# Designing a minibinder against a Planctomycetota aldolase/adducin family protein

The target, a class II aldolase/adducin family protein from Planctomycetota: MTDFNARRAVVEFARRTYEKGLVAATDGNLSHRIARDRVLVTPSGFCLGEIGPDDLCVVSLDGRNVAGAHEPTSETPMHLEVYRRRPDVQAVVHAHPPITNAFSFAGQELDPCVIPEVVVSLGRVPTAPYSTPSCEEGPAAIRDLIRGHDAIILARHGTLTVGKTMREAYYRTEKLEHAAEVLFAARQLGPIQPLSADELRRLADVCERHGWRKREFIYRACGRSS

The starting binder, 91 residues long: MKNKLVKYTILKDEFPPDEDDLDGKLTELETFILEDTEENIKKALKKAKKYTKGKKGERLTSKLVFGKKRGSAILVNNKGVTLYLTRKIIE

Predicted structure:
């Protein structure tokens, strides 16, 4: 039953990833941990909007293809690196969000510390060094960053988001692209101002009261000391 | 017309996925090569099922998932997946 629920979740959020325009054609891949050393991952060469439960592949953390009718995504090693580094993570989404990628191709960071919801939900979103897609460079590029971040921009490639559920990992991708869209639009209107020190302090106070995030997390997302 | 050869691997799930034991491990029990025939698929399945036989009223079902170059049977009981029989066509 747990395997069945994980398959349904991957299929549902693969479909959403495609329908929301976060990938094109056969791009992108999702995975869900189903045991300590087993991962359910999307197959290579499939449109995410067209995947059924039986199209998913089971791989071990050492990279062995354990079950399935298809070859796993060529980016499986990057997913496995996440699970090796983050025992708390159950789901991974890799996508190619257009506006987030536009910032990356232009060599620009998303403006941090502007959107309170993003500061709370995503925190700092670092950019990993360029790595050639679909090769062994991917795991190395994220290895250190993934220990402390739930969302990572992959330079000139896409995004990597993680979560305790497939929904949480997916929502982090959706929020990241939505934030990129908002920031891109805001730049067309004029200079963007980050949260003031007082605004940041009040945000951190609210987060602490509700137990959403530690104060350090909020300040670090903004590159500031508490 | 010669049938292609198929590498079959039997993997036992020592700790099924729906348990809280994070030390779970896949153990390779056997690897063998047979011609790609329907009869040999059934033979491989029967061979795999022997590794799970005899435990207190467990009933195994198998789900076959086949593509061009790969396939698997996932053997499931009322506690979840217990065994994988994987196959890969040798080219």

The site spans the target's Arg36 and Arg38, a loop from Asn65 to Glu71, and helical segments around Arg7 and Asp54. Initially, binder Asp13 and Asp23 form salt bridges with Arg38 and Arg36 respectively, while binder Arg70, Tyr84 and Thr86 rest against the loop. All structures and binding effects described here come from prediction rather than experiment.

Mutated residues always belong to the binder. Each trial modifies the current lead, initially the starting design, and is compared with it.

## The edge around target Arg36 and Arg38

Trial 1 puts alanine in place of both Gly24 and Lys63, and ranks worse. Of these loop residues, Gly24 makes no lasting contact and Lys63 only brushes target Asp54. The variant cannot be placed reliably, and such sparse contacts do not explain why.

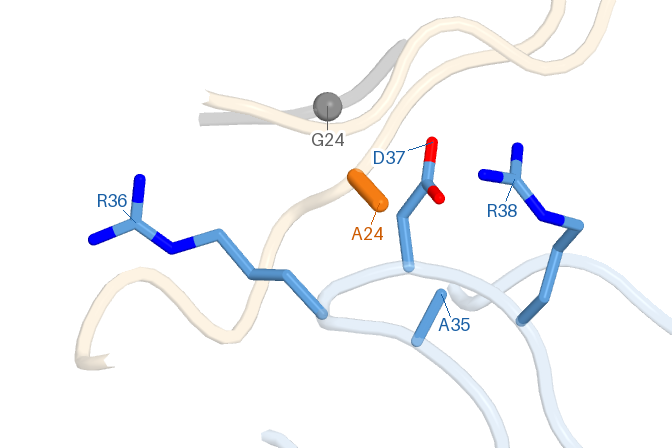
Alanine in place of Gly24, overlaid on the earlier pose near target Arg36 and Arg38, with old side chains gray, new ones orange and target residues blue. Only one of the repeated predictions is pictured each time, with dashes for its possible hydrogen bonds; the text goes by what most predictions agree on, which may be fewer bonds.

With isoleucine in place of both Leu22 and Leu26, trial 2 is expected to be a weaker binder. Leu22, in a loop, leans on target Arg36, and Leu26, in the second strand, on Arg38 and Val66. The variant's position is uncertain, but branching nearer the backbone may spoil either fit.

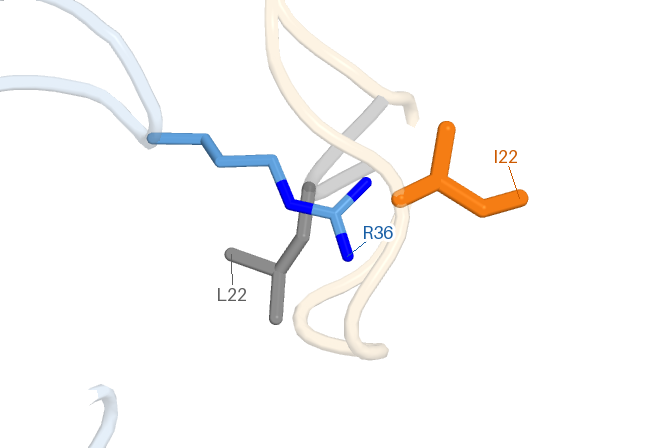
Isoleucine in place of Leu22, overlaid on the earlier pose beside target Arg36.

Trial 3, leucine in place of Gly24 and valine in place of Lys63, is predicted to impair binding. Again no dependable arrangement emerges. Greasy side chains may suit these charged surroundings poorly, or removing Lys63 may be the cost shared with trial 1.

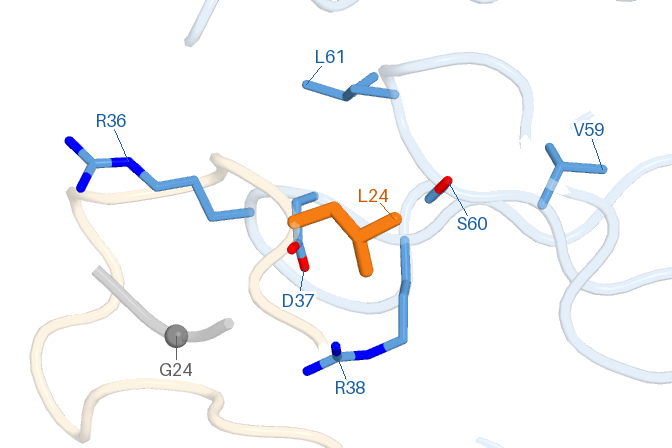
Leucine in place of Gly24, overlaid on the earlier pose near target Arg36, Asp37 and Arg38.

Trial 4 combines glutamate in place of Asp13, aspartate in place of Leu26 and serine in place of Gly71, and predicted binding is reduced. The complex is poorly defined. Lengthening Asp13, in the first strand, could disturb its salt bridge to target Arg38, and aspartate lacks leucine's nonpolar surface for Val66. Gly71, in the third strand, only skims target Gly68.

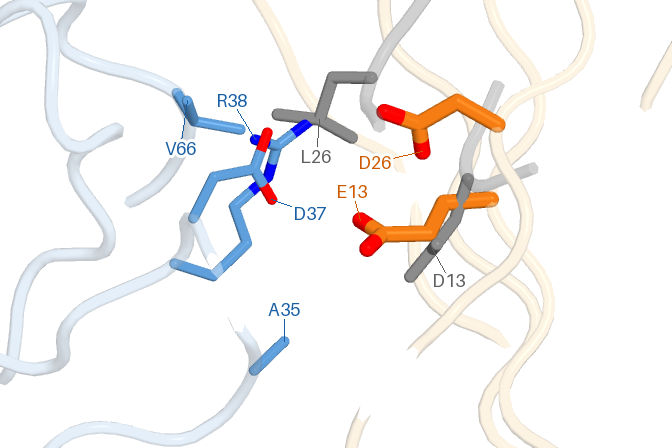
Glutamate in place of Asp13 and aspartate in place of Leu26, near target Arg38 and Val66.

Valine in place of Leu22 and glycine in place of Leu26 make trial 5 rank worse. No clear binding geometry results. Both mutations trim side chains that cover the hydrocarbon stems of the target's arginines, plausibly sacrificing packing.

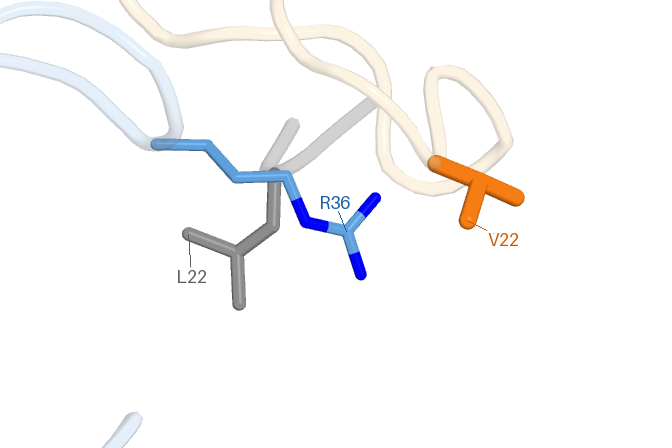
Valine in place of Leu22, overlaid on the earlier pose beside target Arg36.

## From the target's Ala69 loop to its Arg7 helix

In trial 6, lysine in place of both Arg70 and Gly71 is predicted to diminish binding. Arg70, in the third strand, lies along target Asn65 and Ala69 and pairs with Glu71. Placement becomes unreliable. Lysine keeps the charge at 70 but lacks arginine's broad, flat tip, and at 71 it may crowd the loop.

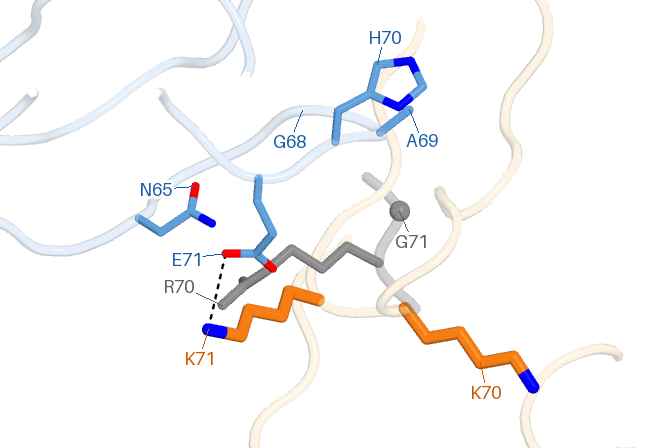
Lysine in place of Arg70 and Gly71, beside the target loop from Asn65 to Glu71.

Trial 7 introduces serine in place of Thr61 and arginine in place of Ile74, and predicted binding is improved. In the third strand, Ile74 only grazes target Arg7. Arginine lies against it and forms salt bridges with Asp3 and Asp54, which may outweigh the neighboring positive charge. Binder Val65 also reaches Asp54, while loop position 61 has no stable contact either way. This becomes the current lead.

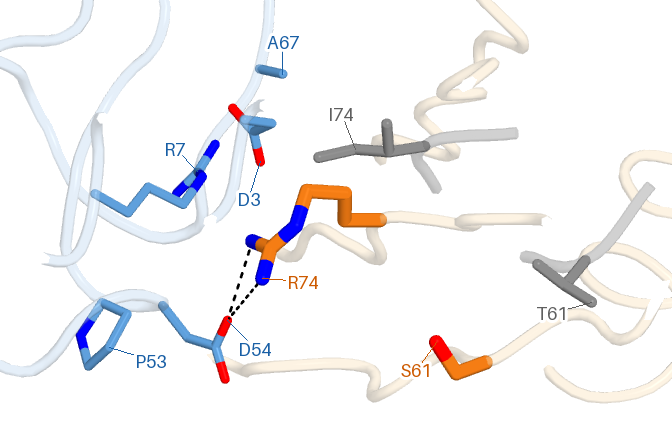
Arginine in place of Ile74 and serine in place of Thr61, near target Asp3, Arg7 and Asp54.

Trial 8, with asparagine in place of Val65, methionine in place of Arg70 and lysine in place of Arg74, ranks far worse. The binder finds no convincing position. Polar asparagine may not reproduce the packing of loop residue Val65 against target Asp54 and Ala69, and methionine cannot form a salt bridge with Glu71. Lysine preserves the charge at 74.

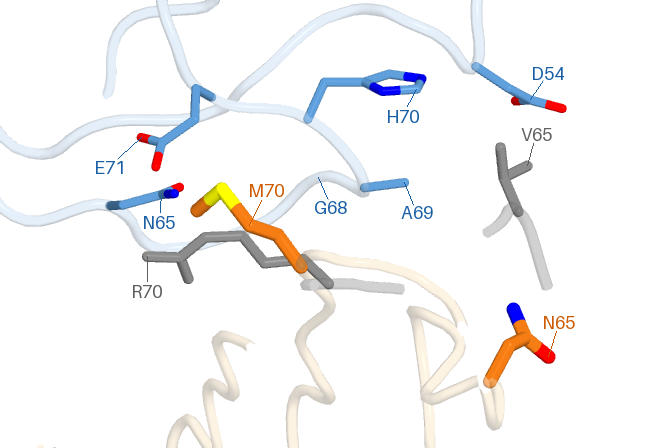
Methionine in place of Arg70 and asparagine in place of Val65, near target Asp54, Ala69 and Glu71.

## Target Arg38 and its surroundings

Leucine in place of Asp13, valine in place of Leu22 and asparagine in place of Gly67 are predicted to impair binding severely in trial 9. In the current lead, Leu22 nestles against target Arg33, Ala35 and Arg36, while loop residue Gly67 skirts Ala69 and His70. The new arrangement is unresolved, but losing the acid opposite Arg38 and shortening Leu22 are both plausible costs.

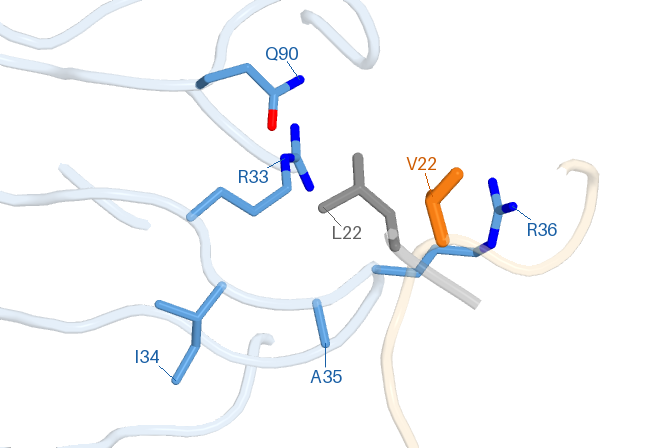
Valine in place of Leu22, overlaid on the earlier pose near target Arg33, Ala35 and Arg36.

Trial 10 places phenylalanine in place of Leu11, glycine in place of Lys25 and asparagine in place of Gly71, and is expected to be a much weaker binder. These strand residues have only glancing contacts, with target Val66, Arg38 and the Gly68–Ala69 stretch respectively. Without a trustworthy complex, crowding or a destabilized sheet remains a guess.

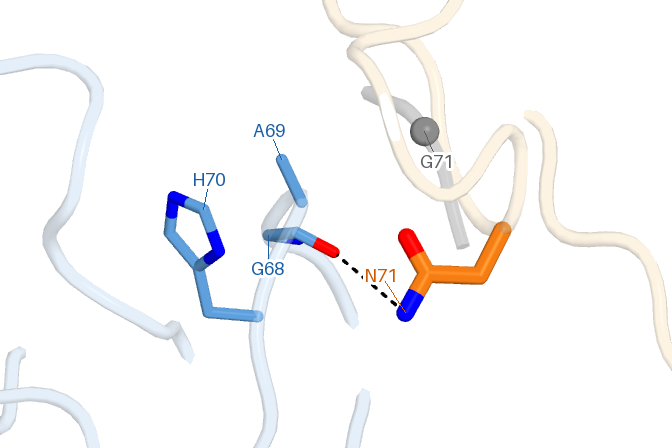
Asparagine in place of Gly71, beside target Gly68, Ala69 and His70.

Trial 11, serine in place of Gly24 and leucine in place of Lys55, ranks far better. Gly24 hydrogen-bonds to target Arg38 through its backbone, whereas serine does so through its side chain, a hydroxyl that the earlier alanine and leucine lack. Loop position 55 stays out of regular contact, and binder Ser72 loses a hydrogen bond to target Gly68. Serine is the likelier contributor, though it is not tested alone. Both mutations join the current lead.

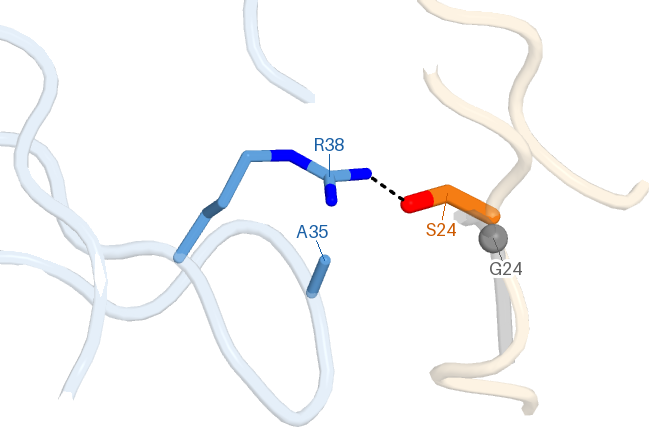
Serine in place of Gly24, near target Ala35 and Arg38.

With serine in place of Leu22 and phenylalanine in place of Leu26, trial 12 has reduced predicted binding. Serine keeps a backbone hydrogen bond to target Arg36 but loses leucine's packing, and phenylalanine meets Val66 instead of Arg38. Binder Ser24 and Glu19 lose their hydrogen bonds to Arg38 and Met1. New contacts, including binder Phe15 against Ala35, apparently do not compensate.

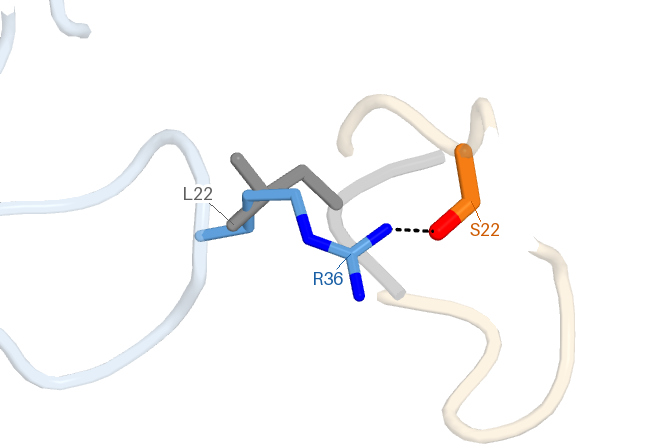
Serine in place of Leu22 beside target Arg36, with the old binder overlaid on the new pose.

## The target's first helix and neighboring loop

Trial 13 brings glutamate in place of Pro17, valine in place of Arg74 and threonine in place of Gly80, and is predicted to boost binding. Valine gives up the salt bridge to target Asp54 but removes a positive charge beside Arg7, only lightly touching either. Loop positions 17 and 80 make no persistent contact. Elsewhere, binder Glu58 and Asn77 engage target Arg8 and Leu60 meets Pro53, though Val65 leaves Asp54 and Tyr84 releases Asp3. This rearrangement may explain the gain, and all three mutations enter the current lead.

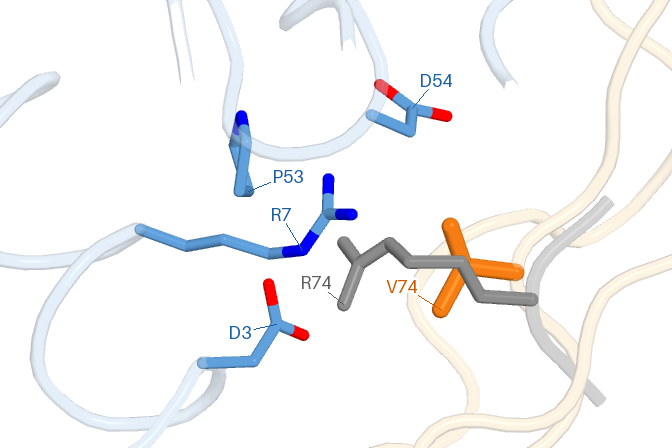
Valine in place of Arg74, near target Asp3, Arg7, Pro53 and Asp54.

In trial 14, glutamate in place of Arg70 and phenylalanine in place of Tyr84 are predicted to diminish binding sharply. Glutamate loses the packing against target Asn65 and Ala69 and sets a negative charge near Glu71. Phenylalanine, in the fourth strand, still covers Ala67 but lacks the hydroxyl that bonds to Arg7. Either could outweigh binder Lys63's new salt bridge to Asp55.

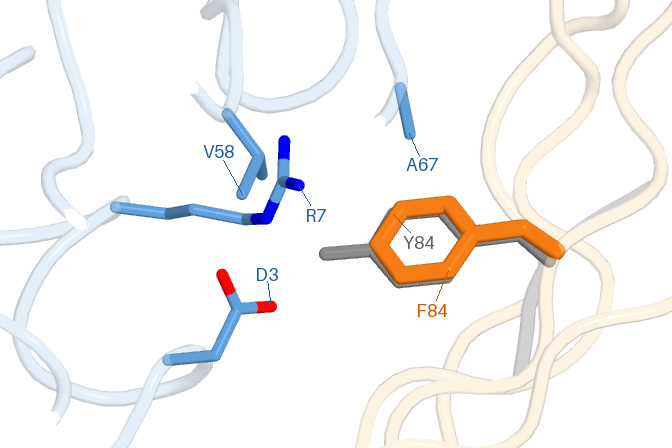
Phenylalanine in place of Tyr84, near target Arg7 and Ala67.

Trial 15, threonine in place of Arg70 and glutamate in place of Lys79, ranks worse. Threonine trades arginine's packing for a hydrogen bond to the backbone of target Ala69. Loop position 79 keeps touching Phe4, so the shorter reach at 70 is the more visible cost, although the charge reversal may matter too.

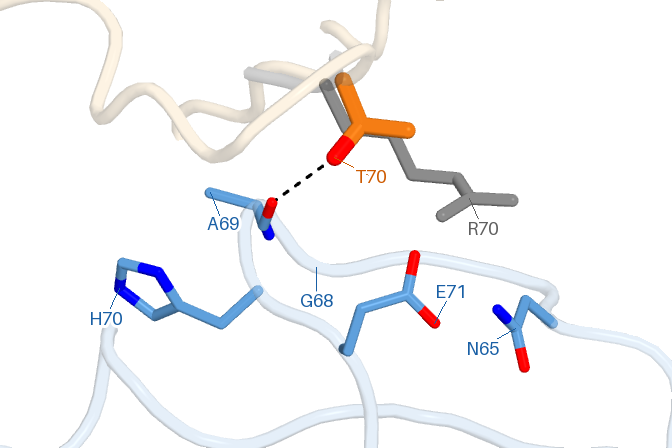
Threonine in place of Arg70, beside target Asn65, Ala69 and Glu71.

Aspartate in place of Phe66 and tryptophan in place of Ser72 make trial 16 rank far worse. Aspartate loses the loop phenylalanine's faint contact with target Ala69 and His70. Tryptophan, in the third strand, keeps serine's contacts with Gly68 and Ala69, extends to Arg7 and Asp54, and bonds to the latter's backbone. Yet binder Asn77 releases Arg8, suggesting that the bulk may shift the interface unfavorably.

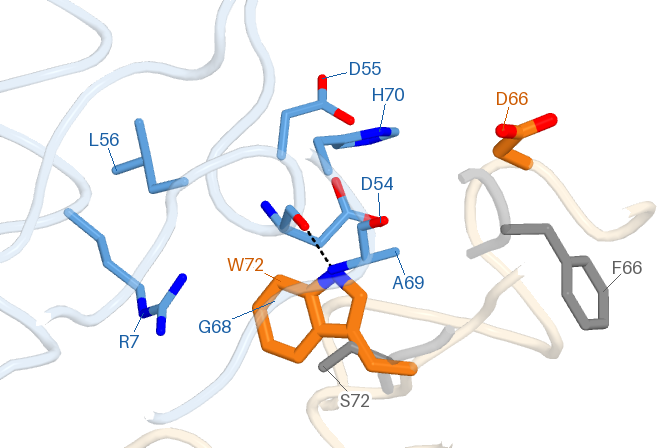
Tryptophan in place of Ser72 and aspartate in place of Phe66, near target Arg7, Asp54 and Ala69.

Trial 17 has glutamate in place of Val74 and leucine in place of Asn77, and predicted binding is greatly reduced. Glutamate forms a salt bridge with target Arg7 but sits near the acidic Asp3 and Asp54. Leucine, also in the third strand, touches Asp3 but forfeits asparagine's hydrogen bonds to Asp3 and Arg8 and its contact with Phe4. Binder Glu58, Lys79 and Tyr84 also let go of Arg8, Phe4 and Arg7 respectively, suggesting a loosened hold on this helix.

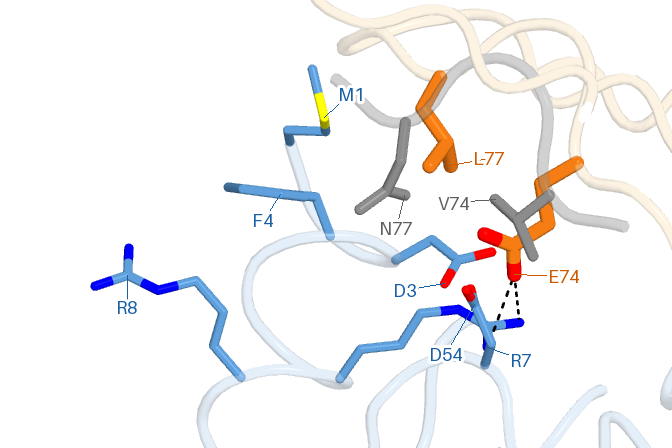
Leucine in place of Asn77 and glutamate in place of Val74, near target Asp3, Arg7, Arg8 and Asp54.

## The resulting design and the target's preferences

The best design overall comes from trial 13: MKNKLVKYTILKDEFPEDEDDLDSKLTELETFILEDTEENIKKALKKAKKYTKGLKGERLSSKLVFGKKRGSAVLVNNKTVTLYLTRKIIE

It ranks far better than the start and has a confidently predicted interface. Its changed residues are Glu17, Ser24, Leu55, Ser61, Val74 and Thr80.

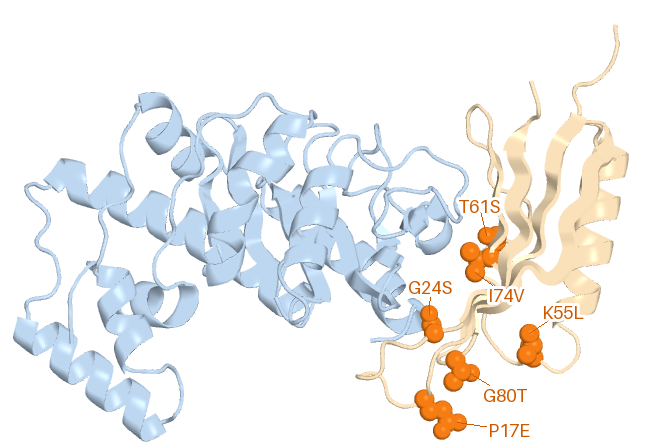
The final complex, with the target pale blue, the binder pale orange and side chains that differ from the start as orange spheres.

Because mutations always come in groups, each preference is an inference. Around target Arg36 and Arg38, the predictions favor a binder with aspartate at 13, a small hydroxyl side chain at 24 and leucines at 22 and 26. Along the target's Ala69 loop, they favor long Arg70, nonpolar Val65 and small residues at 71 and 72, with Tyr84 and Thr86 covering Ala67.

At the target's first helix, they favor polar partners on the binder: Glu58 for Arg8, Asn77 for Asp3 and Arg8, Thr82 for Asp3 and Tyr84 for Arg7. Binder Phe15 and Lys79 add packing there, while Leu60 and Ser61 meet target Pro53 and Asp54. Position 74 faces mixed charges, and the top-ranked design keeps it compact and neutral.

The predictions argue against acids at binder positions 70 and 74, shortened leucines at 22 and 26, bulk at 71 and 72, and nonpolar replacements for the hydrogen-bonding side chains at 77 and 84.